# Designing an antibody Fv against a Halomonas DUF4357 protein

The target is a DUF4357 domain-containing protein from Halomonas, possibly just one domain of it: MVFSRDAGDFSAIGYRCVEAASSQAAGASSEQVEPPLTLYLNERGAEGTGREVADGFVVLKCSLARIEETLSIHDYMREQRQLLQMRGVLAPQNGKLIFTQDFRFSSPSTAAGVLVGGSANGRLAWKDLNGVTLKSLQDARLAKI

The starting binder is an antibody Fv: VH: QVQLQESGAELVRPGASVKLSCKASGYTFTRFFMNWVKQRPGQGLEWIGNINPSNGQTNYNQKFKDKATLTVDKSSNTAYIQLSSPTSEDSAVYYCTRPADEDDYWGQGTTLTVSA VL: DIQLTQSPALMSASPGEKVTMTCSASSSVNSVYWYQQKPRSSPKPWIYLTSKLDSGVPARFSGSGSGTSYSLTISSMEAEDAATYYCQQERNLTVTFGGGTKLELK

Predicted structure:
């Protein structure tokens, strides 16, 4: 019996990730709202999967953040990465920091910064499966007025 | 089930070093920092410090830098706090705690008595 | 270090009364965590990330705040709520606790 709502996998060596890519949880909700678009980040060895939500940006379990931080990293970002490690949301595995659970950030840029260990423009770093940036997707939604 | 099993109550003489333990089970030990918290009778909570079990990195409250030494043994999933040169002011309950995003856990505490 | 000042240090409430206690930080913090402690027991996690209830915490509890000012509220006091409540912060990986608010049943 496993309680694992959002706990990391209890495997012997590392964190078990059935699939790093989004596991479509579509159709699980009782009311079918348009599912959030899944976005991907691949920057300098960081490998993230995420979704926009009403009050922020969720990075999905099994996303990989860089251990190394850029010289230009803001104190806020360094603190966020350290706090996530303290509370077990980020854990070291195979030279990276793995997300052991889904985690909601205040913005796509904060999420991207945590993954890359430095400054990041989330609207450019996050892309759909076709490589279309979050910026382009958001601009397209606004143009439909 | 997450459990933090702390060592039993200790009675020591002033100046005799003491080492308290906290054995973790039910989760991946190296995933979370382990924190230590002191509470003297009838008083509030004081953070002593924490340790990252994956690499041994520690952060200490300045007040405790010369009093406490935090270590871990990854092979036994056990965290330790060693108190140097105990005095009556070190008599307290010592908690190990494992913070998490949602499911913080606190041990039941170890009572240390330093008899003058 | 960021100091947390809890007010009041001691308060009483009758069953059914609304209770509000505060936690003030000496400088801005990211979030505050609340713990409930009853005599001879370890502290229990109660509210995390300022406003989210830990497992098993009754819905009559709520938390709010930002920056330097945070509060815990009980919408309707019950006898089992008599306890000491501590707030905590962790800015810069330096954990500090408030001095506690002891809530007694009137």
């Amino acid at each position: 019996m496993v309680f694992s709502r959002d706990a990391g996998d209890f495997s012997a060596i590392g964190y078990r990730c059935v699939e790093a890519a989004s596991s479509q949880a579509a159709g699980a909700s009782s009311e079918q709202v348009e599912p959030p678009l899944t976005l991907y980040l691949n920057e300098r060895g960081a490998e993230g999967t995420g979704r926009e939500v009403a009050d922020g940006f969720v990075v999905l379990k099994c996303s990989l953040a860089r251990i190394e931080e850029t010289l230009s990293i803001h104190d806020y970002m360094r603190e966020q990465r350290q706090l996530l490690q303290m509370r077990g949301v980020l854990a070291p595995q195979n030279g990276k920091l793995i997300f052991t659970q889904d985690f909601r950030f205040s913005s796509p840029s904060t999420a991207a910064g945590v993954l890359v260990g430095g400054s990041a423009n989330g609207r450019l770093a996050w892309k759909d499966l076709n490589g279309v940036t979050l910026k382009s997707l958001q601009d397209a939604r606004l143009a439909k007025i | 089930q997450v459990q933090l099993q702390e060592s039993g109550a200790e009675l020591v003489r002033p100046g005799a070093s003491v080492k308290l333990s906290c054995k973790a089970s039910g989760y991946t030990f190296t995933r979370f920092f382990m924190n230590w918290v002191k509470q003297r009778p009838g008083q509030g909570l004081e953070w002593i410090g924490n340790i990252n079990p994956s690499n041994g990195q520690t952060n200490y409250n300045q007040k405790f830098k010369d009093k406490a030494t935090l270590t871990v043994d990854k092979s036994s999933n056990t965290a330790y706090i060693q108190l140097s040169s105990p005095t009556s002011e070190d008599s307290a309950v010592y908690y190990c705690t494992r913070p998490a995003d949602e499911d913080d856990y606190w041990g039941q505490g170890t009572t240390l008595t330093v008899s003058a | 270090d960021i100091q947390l000042t809890q007010s009041p240090a001691l308060m009483s409430a009758s069953p059914g009364e609304k209770v509000t206690m505060t936690c003030s930080a000496s400088s801005s913090v990211n979030s505050v965590y609340w713990y409930q402690q009853k005599p001879r027991s370890s502290p229990k996690p109660w509210i995390y990330l300022t406003s989210k209830l830990d497992s098993g915490v009754p819905a009559r509890f709520s938390g709010s705040g930002s920056g330097t000012s945070y509060s815990l509220t009980i919408s309707s006091m019950e006898a089992e709520d008599a306890a000491t409540y501590y707030c905590q912060q962790e800015r810069n990986l330096t954990v500090t606790f408030g001095g506690g608010t002891k809530l007694e049943l009137k």

The site spans helical target residues, including Glu79, Gln82, Leu83, Met86 and Arg87, loop residues such as Tyr15, Gly88 and Val89, and strand residues such as Ala91, Pro92 and Phe103. Binder residues are marked VH or VL, and unmarked residues belong to the target. Numbering runs sequentially along each chain.

All structures and outcomes here are computed, and none has been measured.

## 1. VH Thr28Arg, Arg31Tyr and Phe32Leu

In CDR-H1, VH Thr28 and VH Arg31 touch Tyr15, and the arginine hydrogen-bonds to Gly88, Thr100 and Gln101. VH Phe32 lies against Arg87 and Gly88.

The design ranks lower than the start. The pose shifts, with VH Arg28 meeting Ile13 and Gly14, VH Tyr31 reaching Pro92 and Gln93, and VH Leu32 keeping only Gly88. Lost hydrogen bonds from the VH backbone to Met86 and Arg87 may outweigh the new contacts.

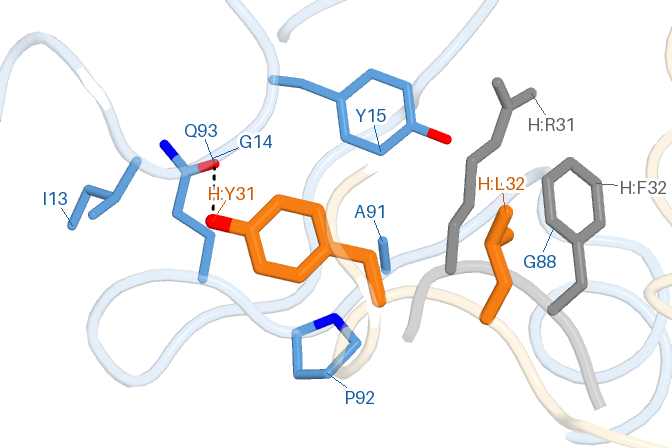
VH Arg31Tyr and Phe32Leu near Tyr15, Gly88 and Pro92, with old side chains gray, new ones orange and target residues blue. Throughout, dashed lines are the polar contacts of just the one model drawn; the discussion ignores those that don't recur across predictions.

## 2. VH Ser54Leu; VL Tyr33Trp and Glu90Tyr

VH Ser54 grazes Pro92, and VL Tyr33 hydrogen-bonds to Arg87. VL Glu90 forms a salt bridge with Arg87 and touches Leu83 and Met86.

These mutations are predicted to impair binding severely. The model cannot place the binder reliably. Removing a negative charge beside Arg87 is one plausible cause.

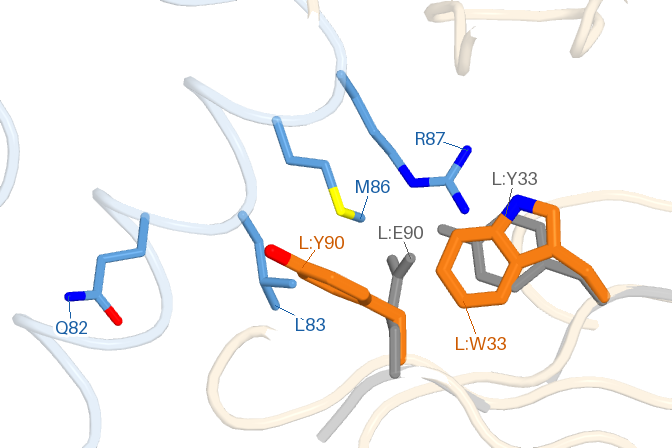
VL Glu90Tyr and Tyr33Trp, overlaid on the earlier pose beside Leu83, Met86 and Arg87.

## 3. VH Arg31Lys

VH Arg31 rests against Tyr15 and hydrogen-bonds to Thr100, Gln101 and the Gly88 backbone.

By the model, the lysine variant is far less likely to bind, and no dependable pose emerges. Lysine keeps the charge but changes the shape and hydrogen-bonding geometry, so positive charge alone seems insufficient here.

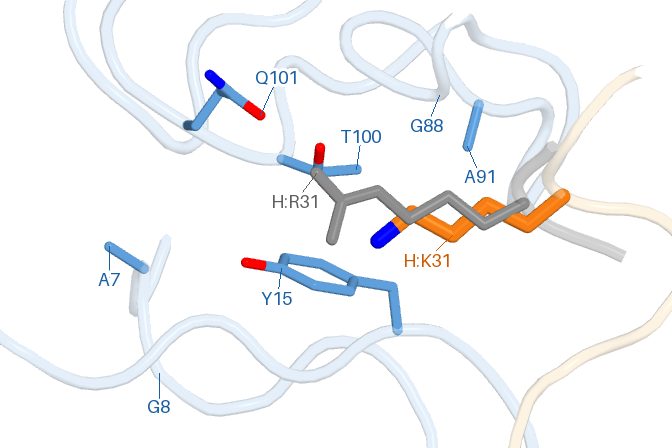
VH Arg31Lys with Tyr15, Gly88, Thr100 and Gln101.

## 4. VH Arg31Gln and Phe32Tyr; VL Glu90Phe

VH Arg31 bonds to Gly88 and Thr100, VH Phe32 covers Arg87 and Gly88, and VL Glu90 pairs with Arg87.

This design ranks far lower, with its placement uncertain. Arg87 again loses an acidic partner, although either VH mutation could also contribute.

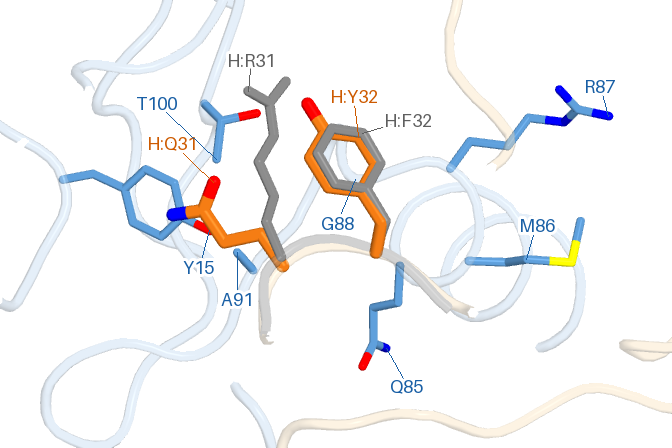
VH Arg31Gln and Phe32Tyr, superimposed on the earlier pose near Tyr15, Arg87 and Gly88.

## 5. VH Phe32Tyr and Pro99Phe; VL Glu90Asp

VH Phe32, VH Pro99 in CDR-H3 and VL Glu90 in CDR-L3 all contact Arg87.

The combination is predicted to diminish binding sharply and yields no trustworthy structure. The shorter aspartate may fall short of Arg87, or phenylalanine may crowd the space that proline occupied.

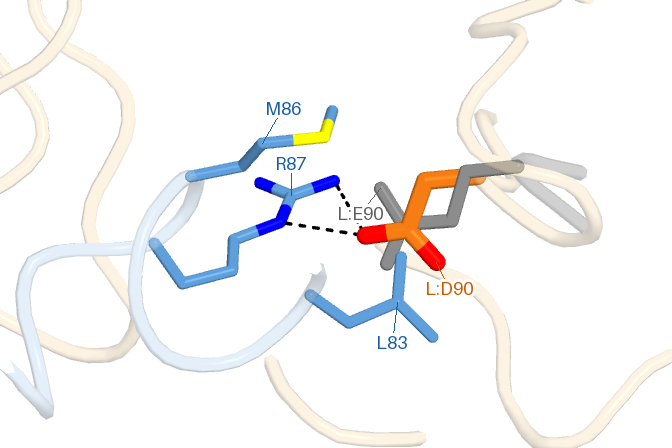
VL Glu90Asp beside Leu83, Met86 and Arg87.

## 6. VH Phe33Leu and Asp104Trp; VL Tyr33Ile

VH Phe33 lies over Gln85 and Met86. VH Asp104 forms a salt bridge with Arg87, which VL Tyr33 also touches.

The result ranks far below the running best, and its pose is unresolved. Losing the original aromatic packing, the salt bridge or both could be responsible.

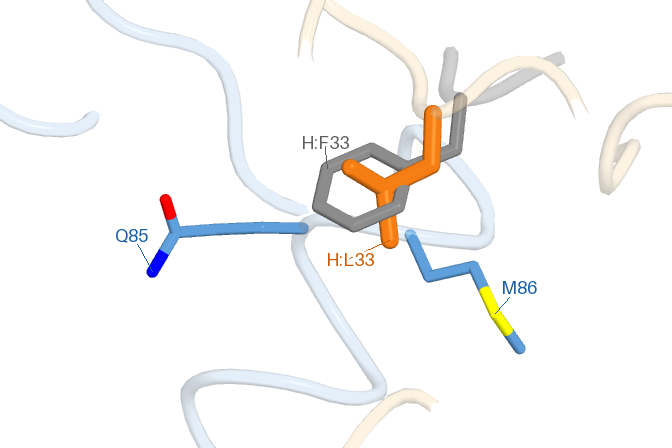
VH Phe33Leu, laid over the earlier pose at Gln85 and Met86.

## 7. VH Phe33Ile

Besides covering Gln85 and Met86, VH Phe33 makes a backbone-to-backbone hydrogen bond with Met86.

This mutation alone is predicted to impair binding greatly. Without a reliable pose, we can only infer that branched isoleucine, though hydrophobic, substitutes poorly for a flat ring.

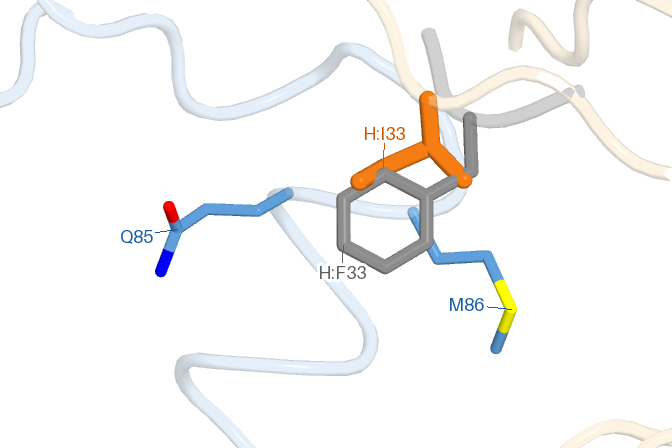
VH Phe33Ile next to Gln85 and Met86.

## 8. VL Leu93Val

VL Leu93, in CDR-L3, sits against the helix at Gln82 and Leu83.

The mutation is predicted to improve binding, and this design becomes the running best. Valine keeps both contacts. Elsewhere, VL Lys52 no longer sits near the like-charged Arg104, and VH Arg31 loses its bond to Gln101. The smaller side chain may fit more easily, but the contacts offer no clear explanation.

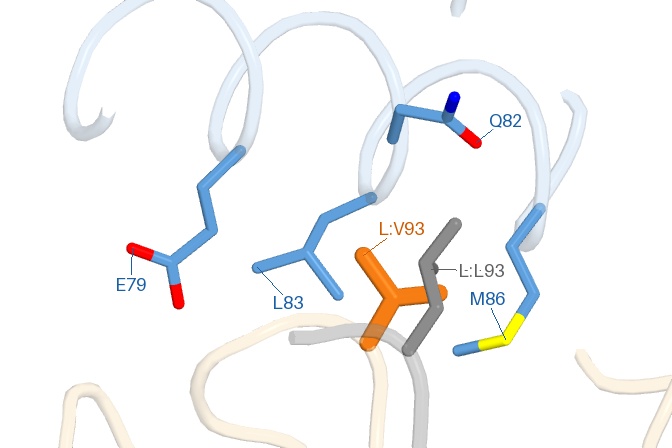
VL Leu93Val among Glu79, Gln82, Leu83 and Met86.

## 9. VH Phe32Asp and Ser54Thr; VL Tyr33Met

VH Phe32 and VL Tyr33 both lie against Arg87, while VH Ser54 brushes Pro92.

The model finds this design much less likely to bind and cannot settle on a pose. Arg87 may need its aromatic neighbours more than another acid.

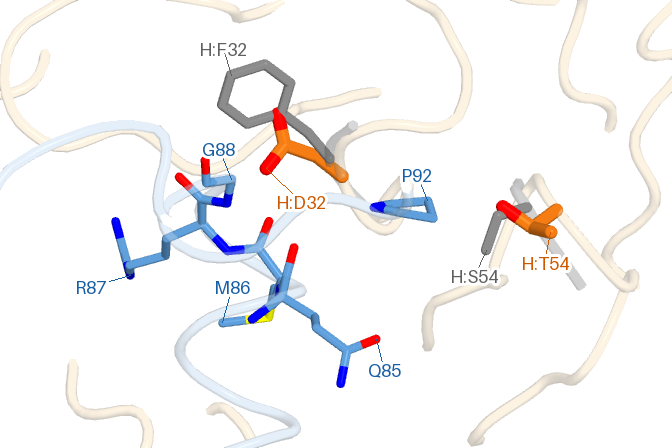
VH Phe32Asp and Ser54Thr, overlaid on the earlier pose near Arg87, Gly88 and Pro92.

## 10. VH Asn35Ser and Asp104Glu; VL Asn92Gly

VH Asn35 skims Met86, VH Asp104 pairs with Arg87, and the VL Asn92 backbone hydrogen-bonds to Glu79.

The design ranks lower. Neither new VH residue holds a steady contact, and VL Gly92 only grazes the helix. Arg87 gains a salt bridge with VH Asp101 but loses VH Pro99 and VH Ala100. An acid's position may matter as much as its charge, though that mutation is not tested alone.

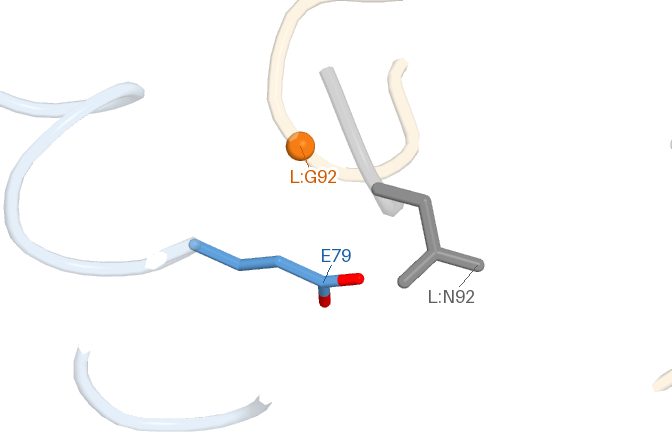
VL Asn92Gly beside Glu79.

## 11. VH Arg31Val and Ser54Tyr; VL Ser31Asn

VH Arg31 touches Tyr15 and Ala91 and bonds to Gly88 and Thr100. VH Ser54 scarcely reaches Pro92, and VL Ser31 has no stable contact.

Together these are predicted to boost binding, so all three join the running best. In a shifted pose, VH Val31 nestles against Gly88 and Ala91, VH Tyr54 covers Pro92, and VH Asp101 reaches Phe103. VL Asn31 still lacks a steady contact. Aromatic rings pack well against proline, which may help, and the arginine's hydrogen bonds appear dispensable in this setting.

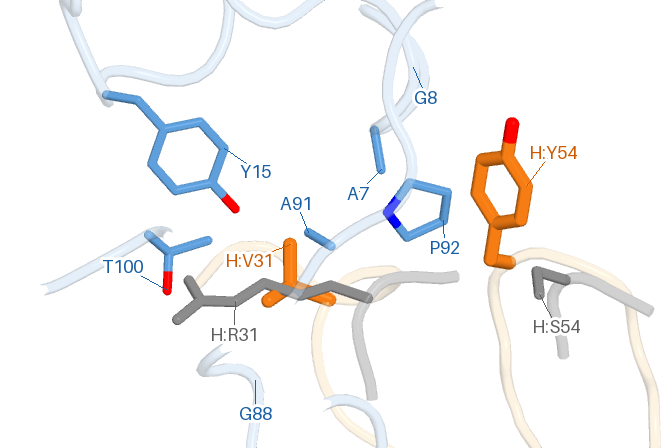
VH Arg31Val and Ser54Tyr with Tyr15, Gly88, Ala91 and Pro92.

## 12. VH Gly26Arg

VH Gly26, in CDR-H1, makes no lasting target contact.

Predicted binding is essentially unchanged, and the mutation is not kept. The pose shifts, but arginine finds no steady partner either, which probably explains the indifference.

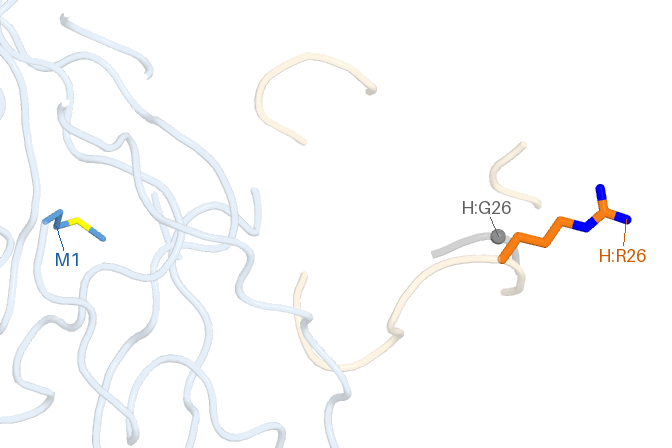
VH Gly26Arg with target Met1.

## 13. VH Phe32Tyr, Pro99Leu and Asp101Ser

VH Phe32 covers Arg87 and Gly88, and VH Pro99 now touches Met86. VH Asp101 bonds to Gln101 and contacts Phe103.

This design ranks far lower. VH Tyr32 keeps the ring's contacts and VH Leu99 meets Arg87, but VH Ser101 only brushes the target. The pose shifts, and VL Asn30 loses its bond to Glu79. Losing proline's rigidity or the packing at VH position 101 may unsettle CDR-H3.

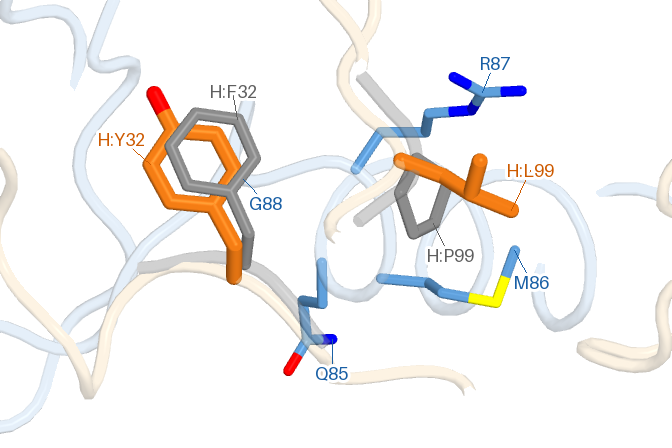
VH Phe32Tyr and Pro99Leu near Met86, Arg87 and Gly88.

## 14. VH Phe32Tyr and Asp101Tyr; VL Tyr33Trp

VH Phe32 and VL Tyr33 lie against Arg87, while VH Asp101 contacts Gln101 and Phe103.

By the model, this design is more likely to bind, and it becomes the running best. VH Tyr101 lies against Val89 and Phe103 and bonds backbone to backbone with Arg87. VL Trp33 spans Leu83 and Arg87, and VH Tyr32 retains Arg87 and Gly88. Broader hydrophobic packing may outweigh the VL Asn92 bond to Glu79, lost as the pose shifts. VH Phe32Tyr and VL Tyr33Trp also appear in much lower-ranked designs, so a group's result cannot be assigned to each member.

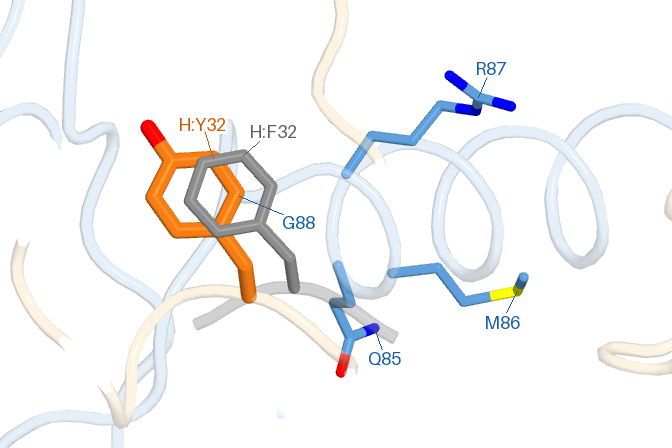
VH Phe32Tyr beside Met86, Arg87 and Gly88.

## 15. VH Val31Arg and Tyr54Gly; VL Arg91Lys

VH Val31 touches Tyr15, Gly88 and Ala91, VH Tyr54 covers Pro92, and VL Arg91 forms a salt bridge with Glu79.

The mutations are predicted to diminish binding and are dropped. VH Arg31 regains bonds to Gly88 and Thr100, and VL Lys91 preserves the salt bridge. VH Gly54 loses Pro92, a likely contributor to the decline.

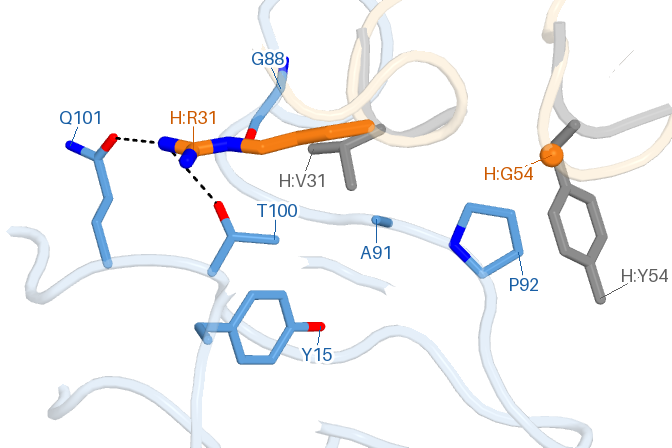
VH Val31Arg and Tyr54Gly with Gly88, Pro92 and Thr100.

## What this target wants

The overall best is design 14, which ranks far higher than the start. It carries VH Arg31Val, Phe32Tyr, Ser54Tyr and Asp101Tyr, plus VL Ser31Asn, Tyr33Trp and Leu93Val.

Its sequence: VH: QVQLQESGAELVRPGASVKLSCKASGYTFTVYFMNWVKQRPGQGLEWIGNINPYNGQTNYNQKFKDKATLTVDKSSNTAYIQLSSPTSEDSAVYYCTRPAYEDDYWGQGTTLTVSA VL: DIQLTQSPALMSASPGEKVTMTCSASSSVNNVWWYQQKPRSSPKPWIYLTSKLDSGVPARFSGSGSGTSYSLTISSMEAEDAATYYCQQERNVTVTFGGGTKLELK

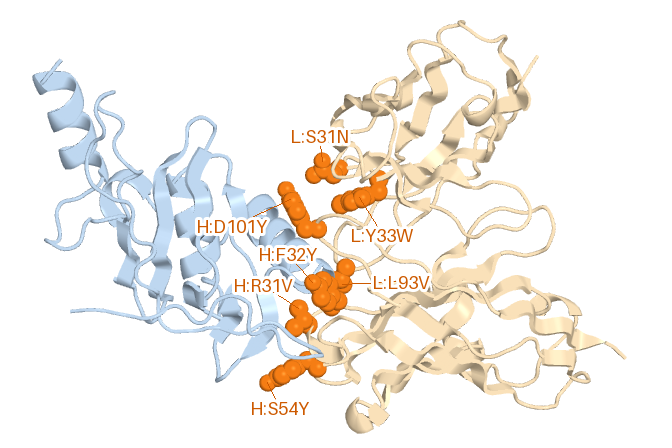
The final complex, with the target pale blue, the binder pale orange and side chains that differ from the start as orange spheres.

The predictions favor surrounding Arg87 with acids at VH Asp104 and VL Glu90, rings at VH Tyr32 and VL Trp33, and backbone hydrogen bonds from CDR-H3. They also favor aromatic packing nearby: VH Phe33 on Gln85 and Met86, VH Tyr54 on Pro92, and VH Tyr101 on Val89 and Phe103. Compact valines suit VH position 31 and VL position 93, while a positive side chain at VL position 91 complements Glu79.

The clearest mutations to avoid are VH Phe33Ile and VH Arg31Lys, each tested alone. Designs that replace VH Pro99, VH Asp104 or VL Glu90 also rank lower, even when one acid replaces another, although that evidence comes only from combined mutations.